# Mutating an antibody Fv against a DUF4168 protein

The target is a bacterial DUF4168 domain-containing protein.

Target sequence: MKKLITLCLFALTLLLSSQNMTAQNTLEINAEANSKTKALRKTVKFEETKMDAVYKAYQSYGIAYKKIRSDLEGNADRLKKIDTFLDSQLGEILTEEQYIIYLKYFRDK

Starting Fv: VH: QVQLVQSGAEVKKPGASVKVSCKAFGYTFTDGFMHWVRQAPGQGLEWVGWIKPDDGKTNYAQKFQGRVTMTRDTSISTAYMELSRLRSDDTAVYYCARPGGGGVGLAIWGQGTMVTVSS VL: DIQMTQSPSSVSASVGDRVTIACRASESIIKLLNWYQQRPGKAPQLLIYAASILQSGVPSRFSGSGSGTDFTLTINSLQPEDFATYYCQQRDLTTSTFGGGTKLEIK

Modelled complex:
Amino acid sequence: MKKLITLCLFALTLLLSSQNMTAQNTLEINAEANSKTKALRKTVKFEETKMDAVYKAYQSYGIAYKKIRSDLEGNADRLKKIDTFLDSQLGEILTEEQYIIYLKYFRDK
Amino acid sequence: QVQLVQSGAEVKKPGASVKVSCKAFGYTFTDGFMHWVRQAPGQGLEWVGWIKPDDGKTNYAQKFQGRVTMTRDTSISTAYMELSRLRSDDTAVYYCARPGGGGVGLAIWGQGTMVTVSS
Amino acid sequence: DIQMTQSPSSVSASVGDRVTIACRASESIIKLLNWYQQRPGKAPQLLIYAASILQSGVPSRFSGSGSGTDFTLTINSLQPEDFATYYCQQRDLTTSTFGGGTKLEIK
């Protein structure tokens, strides 16, 4: 009885998640962009006037990543392009020292 | 227009010192690092070190520790590199260089200063 | 200090050829690698930074790739103005090191 109820609750949770996928994807993209912007600023201390530009860079990345996230291996070239574009955008916003920190600690190896 | 203009060629004897200047135009001098790079005749590029013009902090390649001093004068937007106890193998063109608007790459270079060390 | 090994030391090629130049770091430098072109008697010019980002004004026939320890510069459809010496450079927070250079000569 308890094991069956647990499996039913787990299955219901999965079903509700799939029904809300499009709305949750948009919410997740914006929340992730905001979170990454705040984390980057906390570490490299870029000026507040640059917050919007950094947020837009991460938001654009999230939108593009969403289109390929179900098959990253099949979209490896597109993933490289969106990663490179994010790096280029942040390179124009951040100072030399801030950008080195970004590449070392905020970009995947 | 953005540029770095270096002092003229120098001829020195072994054991002497040389001080090369690099004046910045068209940039806020205190933004970013100023790098120094040398190139012996027919040889490759060799990084000497950098200075932060805003606070004067420096870092030097291990090979040059104890012989190089980098300074700046922010009132005239000028960086300096002084190399002491010169040897014949210090004969090279010395460049100042800095990042531009593209992150960490050295996009802006001075014209170079030839330093010749001969007896 | 991080050692940068560049290969080949020279290459002969014809206009229209595809040329690939390699650079290896003695330890991981992530993507902190730049490429420069130097023509005889001139200061170096930045081509690529952060391993793969083209500097403004650099032709699209130049491309860079790699991360960690192994990096390449590729020139597609070589042009007469591309005959020069090419250098890689690593840049961490404290220091920098150049590769030994690759001279690209007309065949």

All structures and binding outcomes here are computed, not measured.

Round 1. Light-chain T94K and T95G (numbered sequentially along each chain) replace two CDR-L3 threonines that have no lasting contact with the target. If the binder is given both mutations, it is predicted to bind better, and this variant becomes the current lead. Neither new residue engages the target steadily, so the contacts do not explain the gain, and neither mutation can be credited alone.

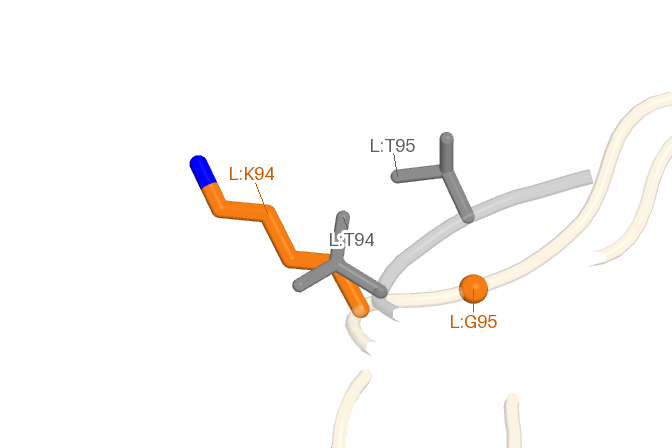
Light-chain T94K and T95G, with old side chains gray and new ones orange; target residues, blue in other close-ups, are too distant to appear. Each close-up shows one of several predicted models, with close polar atoms joined by dashes; a bond that most other predictions lack is treated as absent in the text.

Round 2. Heavy-chain G103H alters a CDR-H3 glycine whose backbone hydrogen-bonds to that of target G91. Introduced into the current lead, it is predicted to be neutral and is not kept. The histidine preserves the bond and rests against G91, while heavy-chain G102 gains a backbone hydrogen bond to target E96. Extra contacts evidently need not bring a benefit.

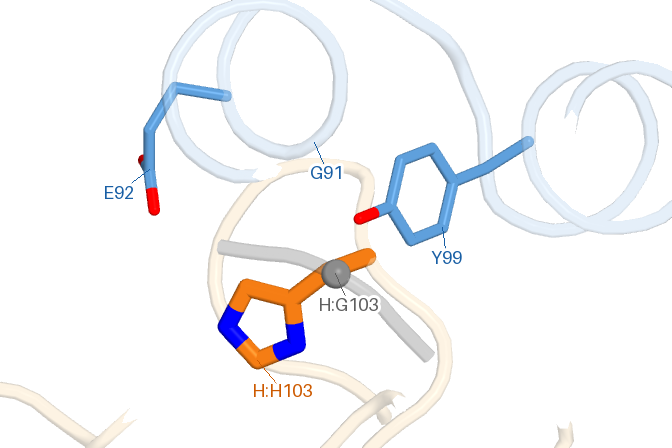
Heavy-chain G103H with target G91, E92 and Y99, the old binder overlaid on the new pose.

Round 3. Light-chain L32W replaces a CDR-L1 leucine nestled against target I100, L103 and K104. The expected effect is that binding gets much weaker, so leucine stays. The variant cannot be placed reliably on the target. Tryptophan is also hydrophobic, but its broad, rigid ring is probably too large for this spot.

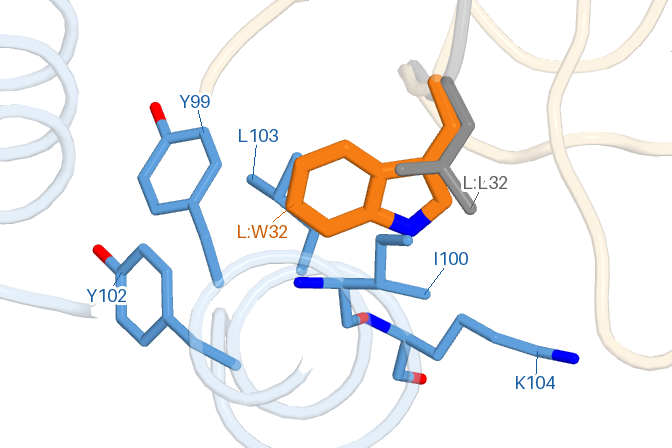
Light-chain L32W overlaid on the earlier pose, with target Y99, I100, Y102, L103 and K104.

Round 4. Light-chain I53K and R91N come together. I53, in CDR-L2, lies against target D87 and S88, while R91, in CDR-L3, forms a salt bridge with target E96 and leans on I100. Predicted binding goes down sharply, and both are discarded. No dependable bound arrangement emerges. Losing the salt bridge is a plausible cause, but the lysine could also be responsible.

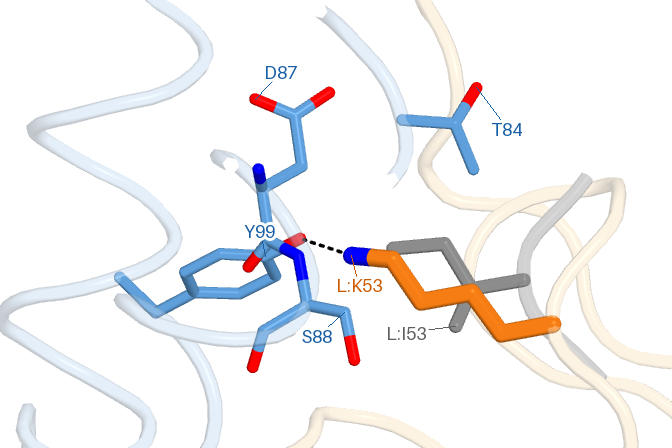
Light-chain I53K with target T84, D87, S88 and Y99.

Round 5. Heavy-chain P99N replaces a CDR-H3 proline that sits against target E96. On assessment, the variant is predicted to outperform the current lead and takes its place. The asparagine still touches E96, and light-chain L93 shifts its contact from target I101 to E97. Proline restricts the backbone, so removing it may let the loop settle more comfortably; a polar side chain may also better suit the glutamate.

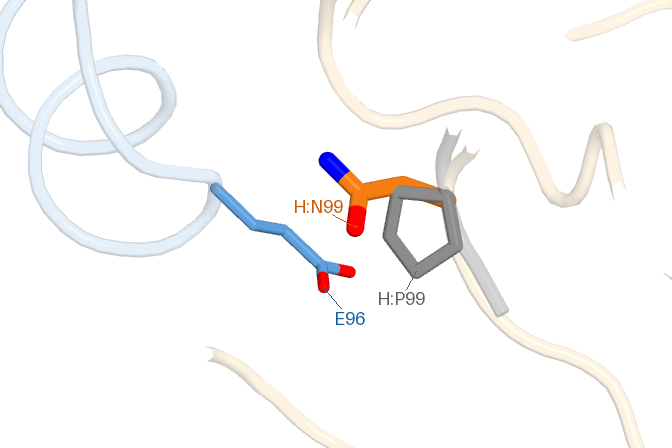
Heavy-chain P99N beside target E96.

Round 6. Heavy-chain N99H exchanges that asparagine, next to target E96, for histidine. Against the current lead, modelled binding is about equivalent, so asparagine remains. Histidine keeps the same contact. This suggests that the earlier gain comes from losing proline or adding polarity, and is not unique to asparagine.

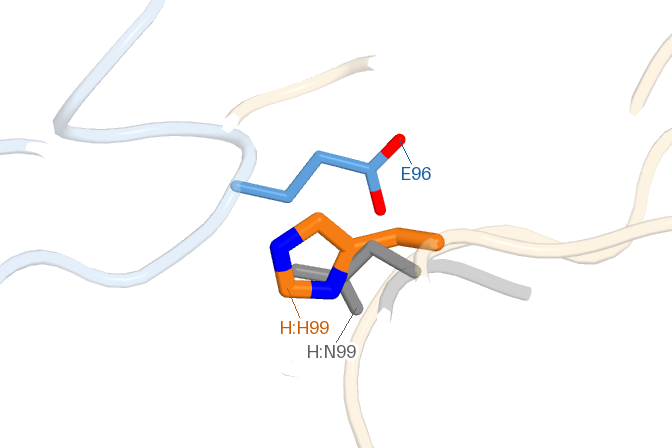
Heavy-chain N99H beside target E96.

Round 7. Heavy-chain F33R and G103S change the CDR-H1 ring lying across target E96 and E97 and the glycine bonded to the backbone of target G91. Given this pair, the binder is predicted to bind far worse, and neither is retained. The modelled complex is too uncertain to show new contacts. Arginine complements the glutamates in charge but may fit less well than the ring, although the serine's share is unknown.

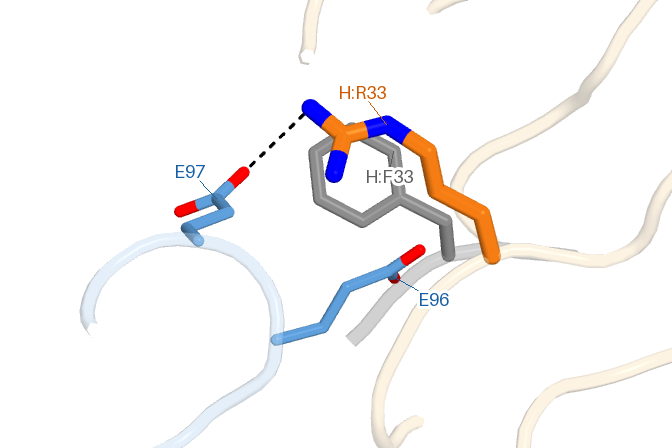
Heavy-chain F33R with target E96 and E97.

Round 8. Heavy-chain G103V changes only the glycine that hydrogen-bonds to target G91. In this binder, it is a large predicted setback, and glycine stays. The backbone bond disappears, and valine only grazes target G91 and E96. Because the larger histidine is tolerated, size alone is an unlikely explanation. Valine branches right beside the backbone, which may disfavor the loop shape that the bond requires.

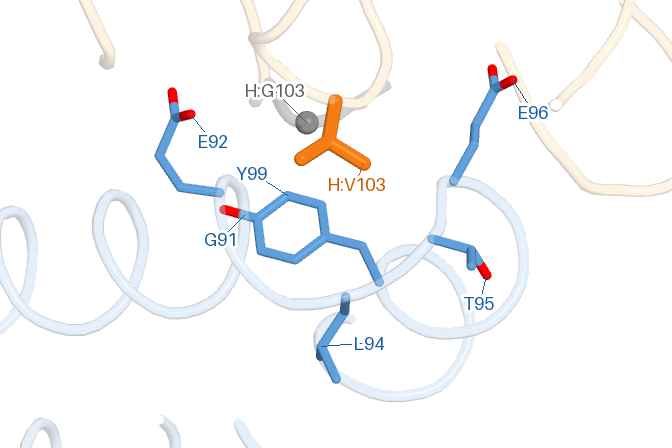
Heavy-chain G103V with target G91, E92, L94, T95, E96 and Y99.

Round 9. Light-chain I30S replaces a CDR-L1 isoleucine touching target K104 and D108. The predicted effect is stronger binding, and the mutation joins the current lead. Serine hydrogen-bonds to D108; meanwhile, light-chain A50 meets target L103 and light-chain L32 loses touch with target K104. A small hydroxyl-bearing residue probably suits this charged edge of the site better than a hydrocarbon does.

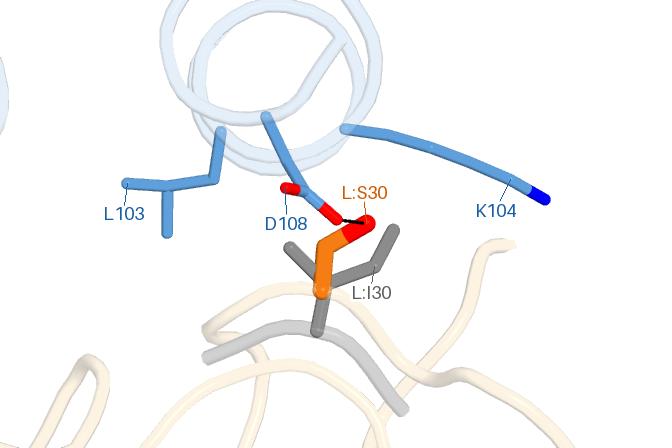
Light-chain I30S with target L103, K104 and D108.

Round 10. Light-chain R91Y replaces the arginine that pairs with target E96 and rests on I100. Expected binding stays roughly where it is, so arginine is retained. Tyrosine touches both residues and hydrogen-bonds to E96, and light-chain D92 gains a salt bridge to target K104. Together, these interactions may compensate for the lost charge pair.

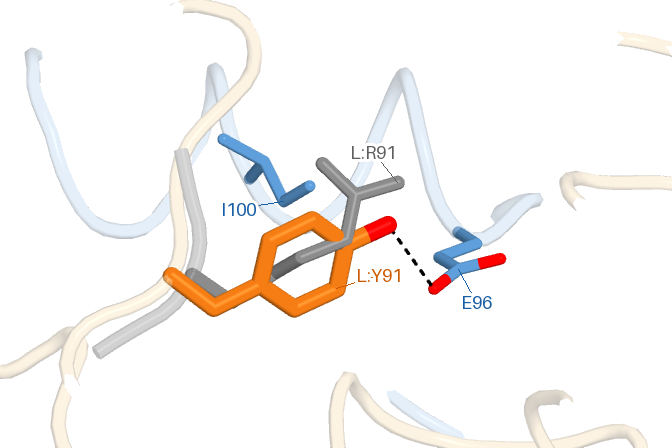
Light-chain R91Y with target E96 and I100.

Round 11. Heavy-chain K52Q and G102D alter a CDR-H2 lysine salt-bridged to target E97 and a CDR-H3 glycine that just brushes target G91. When assessed, the variant is predicted to underperform the current lead and is set aside. The glutamine scarcely reaches E97, while the aspartate presses against the similarly negative target E92. Lost attraction, added repulsion or both could account for the decline.

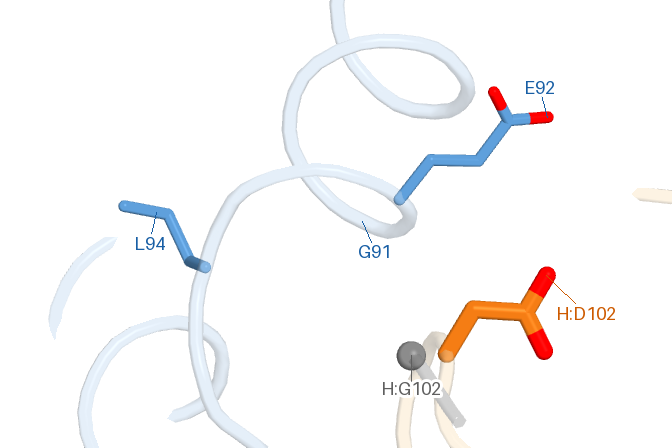
Heavy-chain G102D with target G91, E92 and L94.

Round 12. Light-chain K31D reverses the charge of a CDR-L1 lysine in only glancing contact with target R107. Compared with the current lead, predicted binding is much weaker, so lysine stays. The aspartate lies against R107 and forms a salt bridge with it, but also sits near target D87. Repulsion there may outweigh the new attraction, since a charge feels all its neighbors.

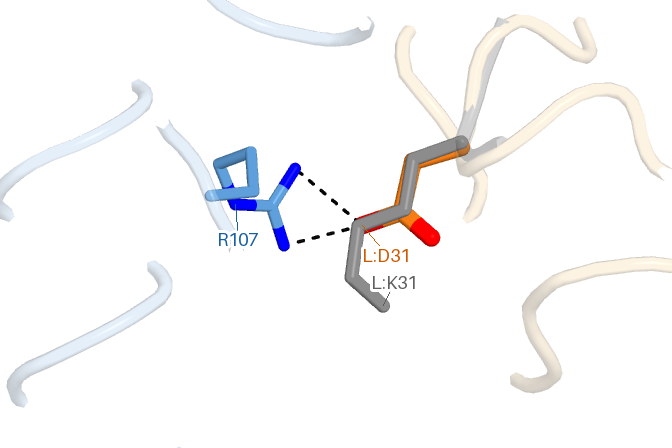
Light-chain K31D beside target R107.

Round 13. Light-chain S28H and R91L replace a CDR-L1 serine that hardly reaches target D108 and the arginine engaging target E96 and I100. If the binder receives both, it is expected to bind worse, and the current lead stands. Histidine hydrogen-bonds to D108, and target K104 gains a contact with light-chain L32 and a salt bridge with light-chain D92. Leucine, however, only skims E96 and I100. Unlike tyrosine, it offers E96 no polar partner, a plausible cause that this pair cannot isolate.

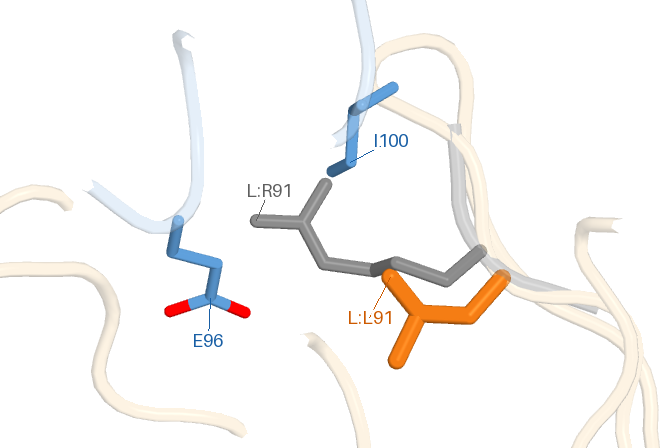
Light-chain R91L with target E96 and I100.

Round 14. Heavy-chain F33K and N99E change the ring over target E96 and E97 and the asparagine beside E96. Introduced together, they are a major setback for computed binding and are dropped. Lysine forms salt bridges with both target glutamates, but the new glutamate brings its own negative charge against E96. Light-chain Y49 and R91 lose contact with target Y99 and I100, respectively, though light-chain L32 regains target K104. Repulsion and disturbed packing probably outweigh the new bridges.

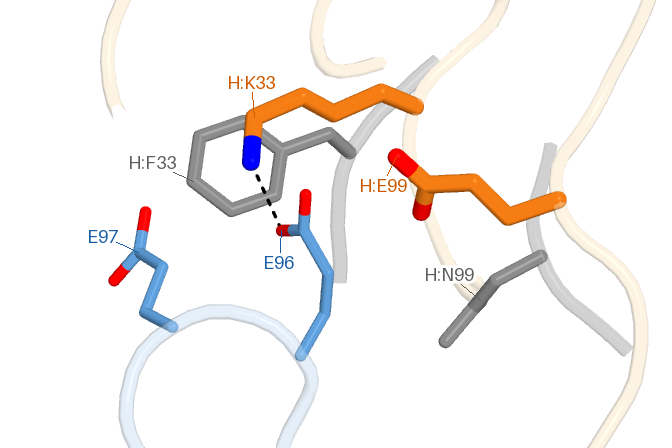
Heavy-chain F33K and N99E with target E96 and E97.

Round 15. Light-chain L32I swaps the leucine on target I100 and L103 for its isomer. The predicted effect is that binding gets neither stronger nor weaker, so leucine is kept. Isoleucine touches the same residues. Taken with the tryptophan result, this suggests that size matters more here than branching.

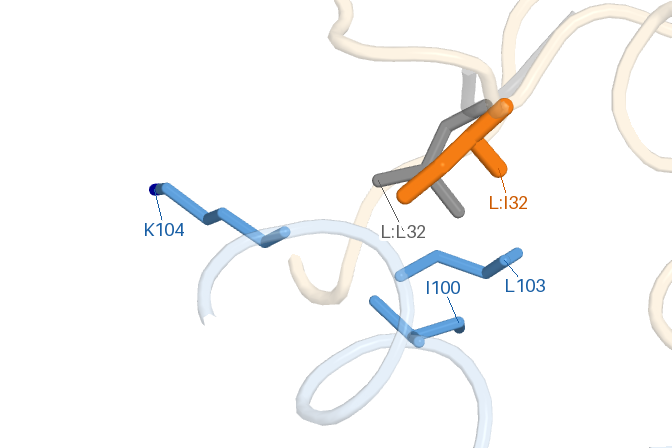
Light-chain L32I with target I100, L103 and K104.

Round 16. Heavy-chain F33I replaces the ring spanning target E96 and E97, and light-chain I53M replaces the isoleucine against target D87 and S88. Modelled binding falls steeply, and neither is carried forward. The new isoleucine holds only E97, while methionine keeps both earlier contacts and adds target T84. Reduced coverage of E96 may be to blame, but the longer methionine could carry a cost too.

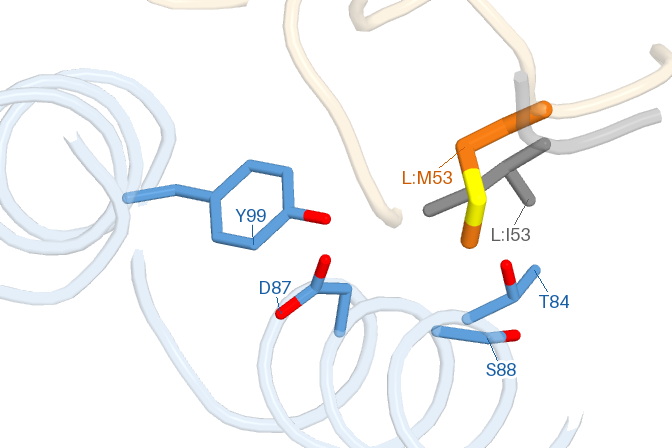
Light-chain I53M with target T84, D87, S88 and Y99.

Round 17. Light-chain I53V trims one carbon from the side chain facing target D87 and S88. On assessment, the variant is expected to outperform the current lead and replaces it. Valine keeps both contacts, and light-chain A50 now also reaches target Y99. The smaller residue may let CDR-L2 sit closer to the target.

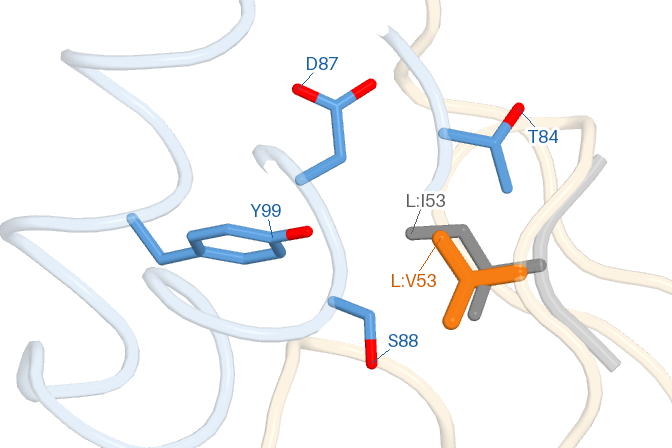
Light-chain I53V with target T84, D87, S88 and Y99.

The best design overall carries heavy-chain P99N and light-chain I30S, I53V, T94K and T95G. It is predicted to bind far better than the starting Fv, and its interface is modelled with confidence.

Final Fv: VH: QVQLVQSGAEVKKPGASVKVSCKAFGYTFTDGFMHWVRQAPGQGLEWVGWIKPDDGKTNYAQKFQGRVTMTRDTSISTAYMELSRLRSDDTAVYYCARNGGGGVGLAIWGQGTMVTVSS VL: DIQMTQSPSSVSASVGDRVTIACRASESISKLLNWYQQRPGKAPQLLIYAASVLQSGVPSRFSGSGSGTDFTLTINSLQPEDFATYYCQQRDLKGSTFGGGTKLEIK

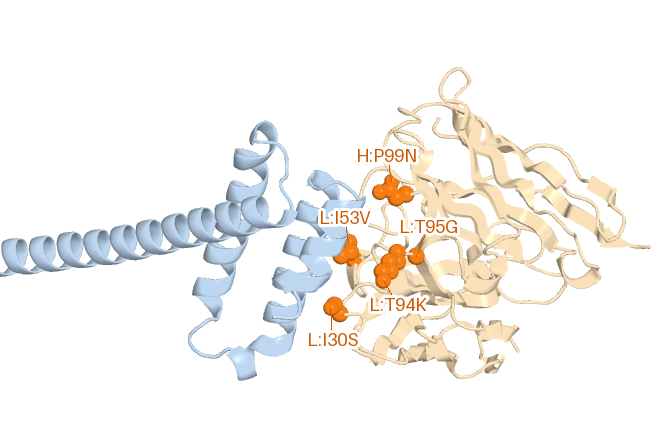
The final complex, with the target pale blue, the binder pale orange and side chains that differ from the start as orange spheres.

The predictions favor a binder that meets target E96 and E97 with both packing and polar partners. Heavy-chain F33 supplies a ring, heavy-chain K52 a positive charge, and heavy-chain position 99 a polar asparagine or histidine. Light-chain position 91 accepts arginine or tyrosine, each able to bond to E96 while touching I100. Heavy-chain position 103 works with glycine or histidine, which preserve the backbone bond to target G91.

The target's hydrophobic patch of Y99, I100 and L103 is covered by heavy-chain V104 and light-chain L32, Y49, A50 and L93, with a medium aliphatic residue preferred at light-chain position 32. At the edges, the predictions favor small side chains: serine at light-chain position 30, beside target D108, and valine at light-chain position 53, against target D87 and S88.

They argue against tryptophan at light-chain position 32, valine at heavy-chain position 103 and aspartate at light-chain position 31. Less certainly, because the evidence comes from paired mutations, they also discourage replacing heavy-chain F33, removing the polar partners of target E96 and E97, or placing acidic residues beside target E92 and E96.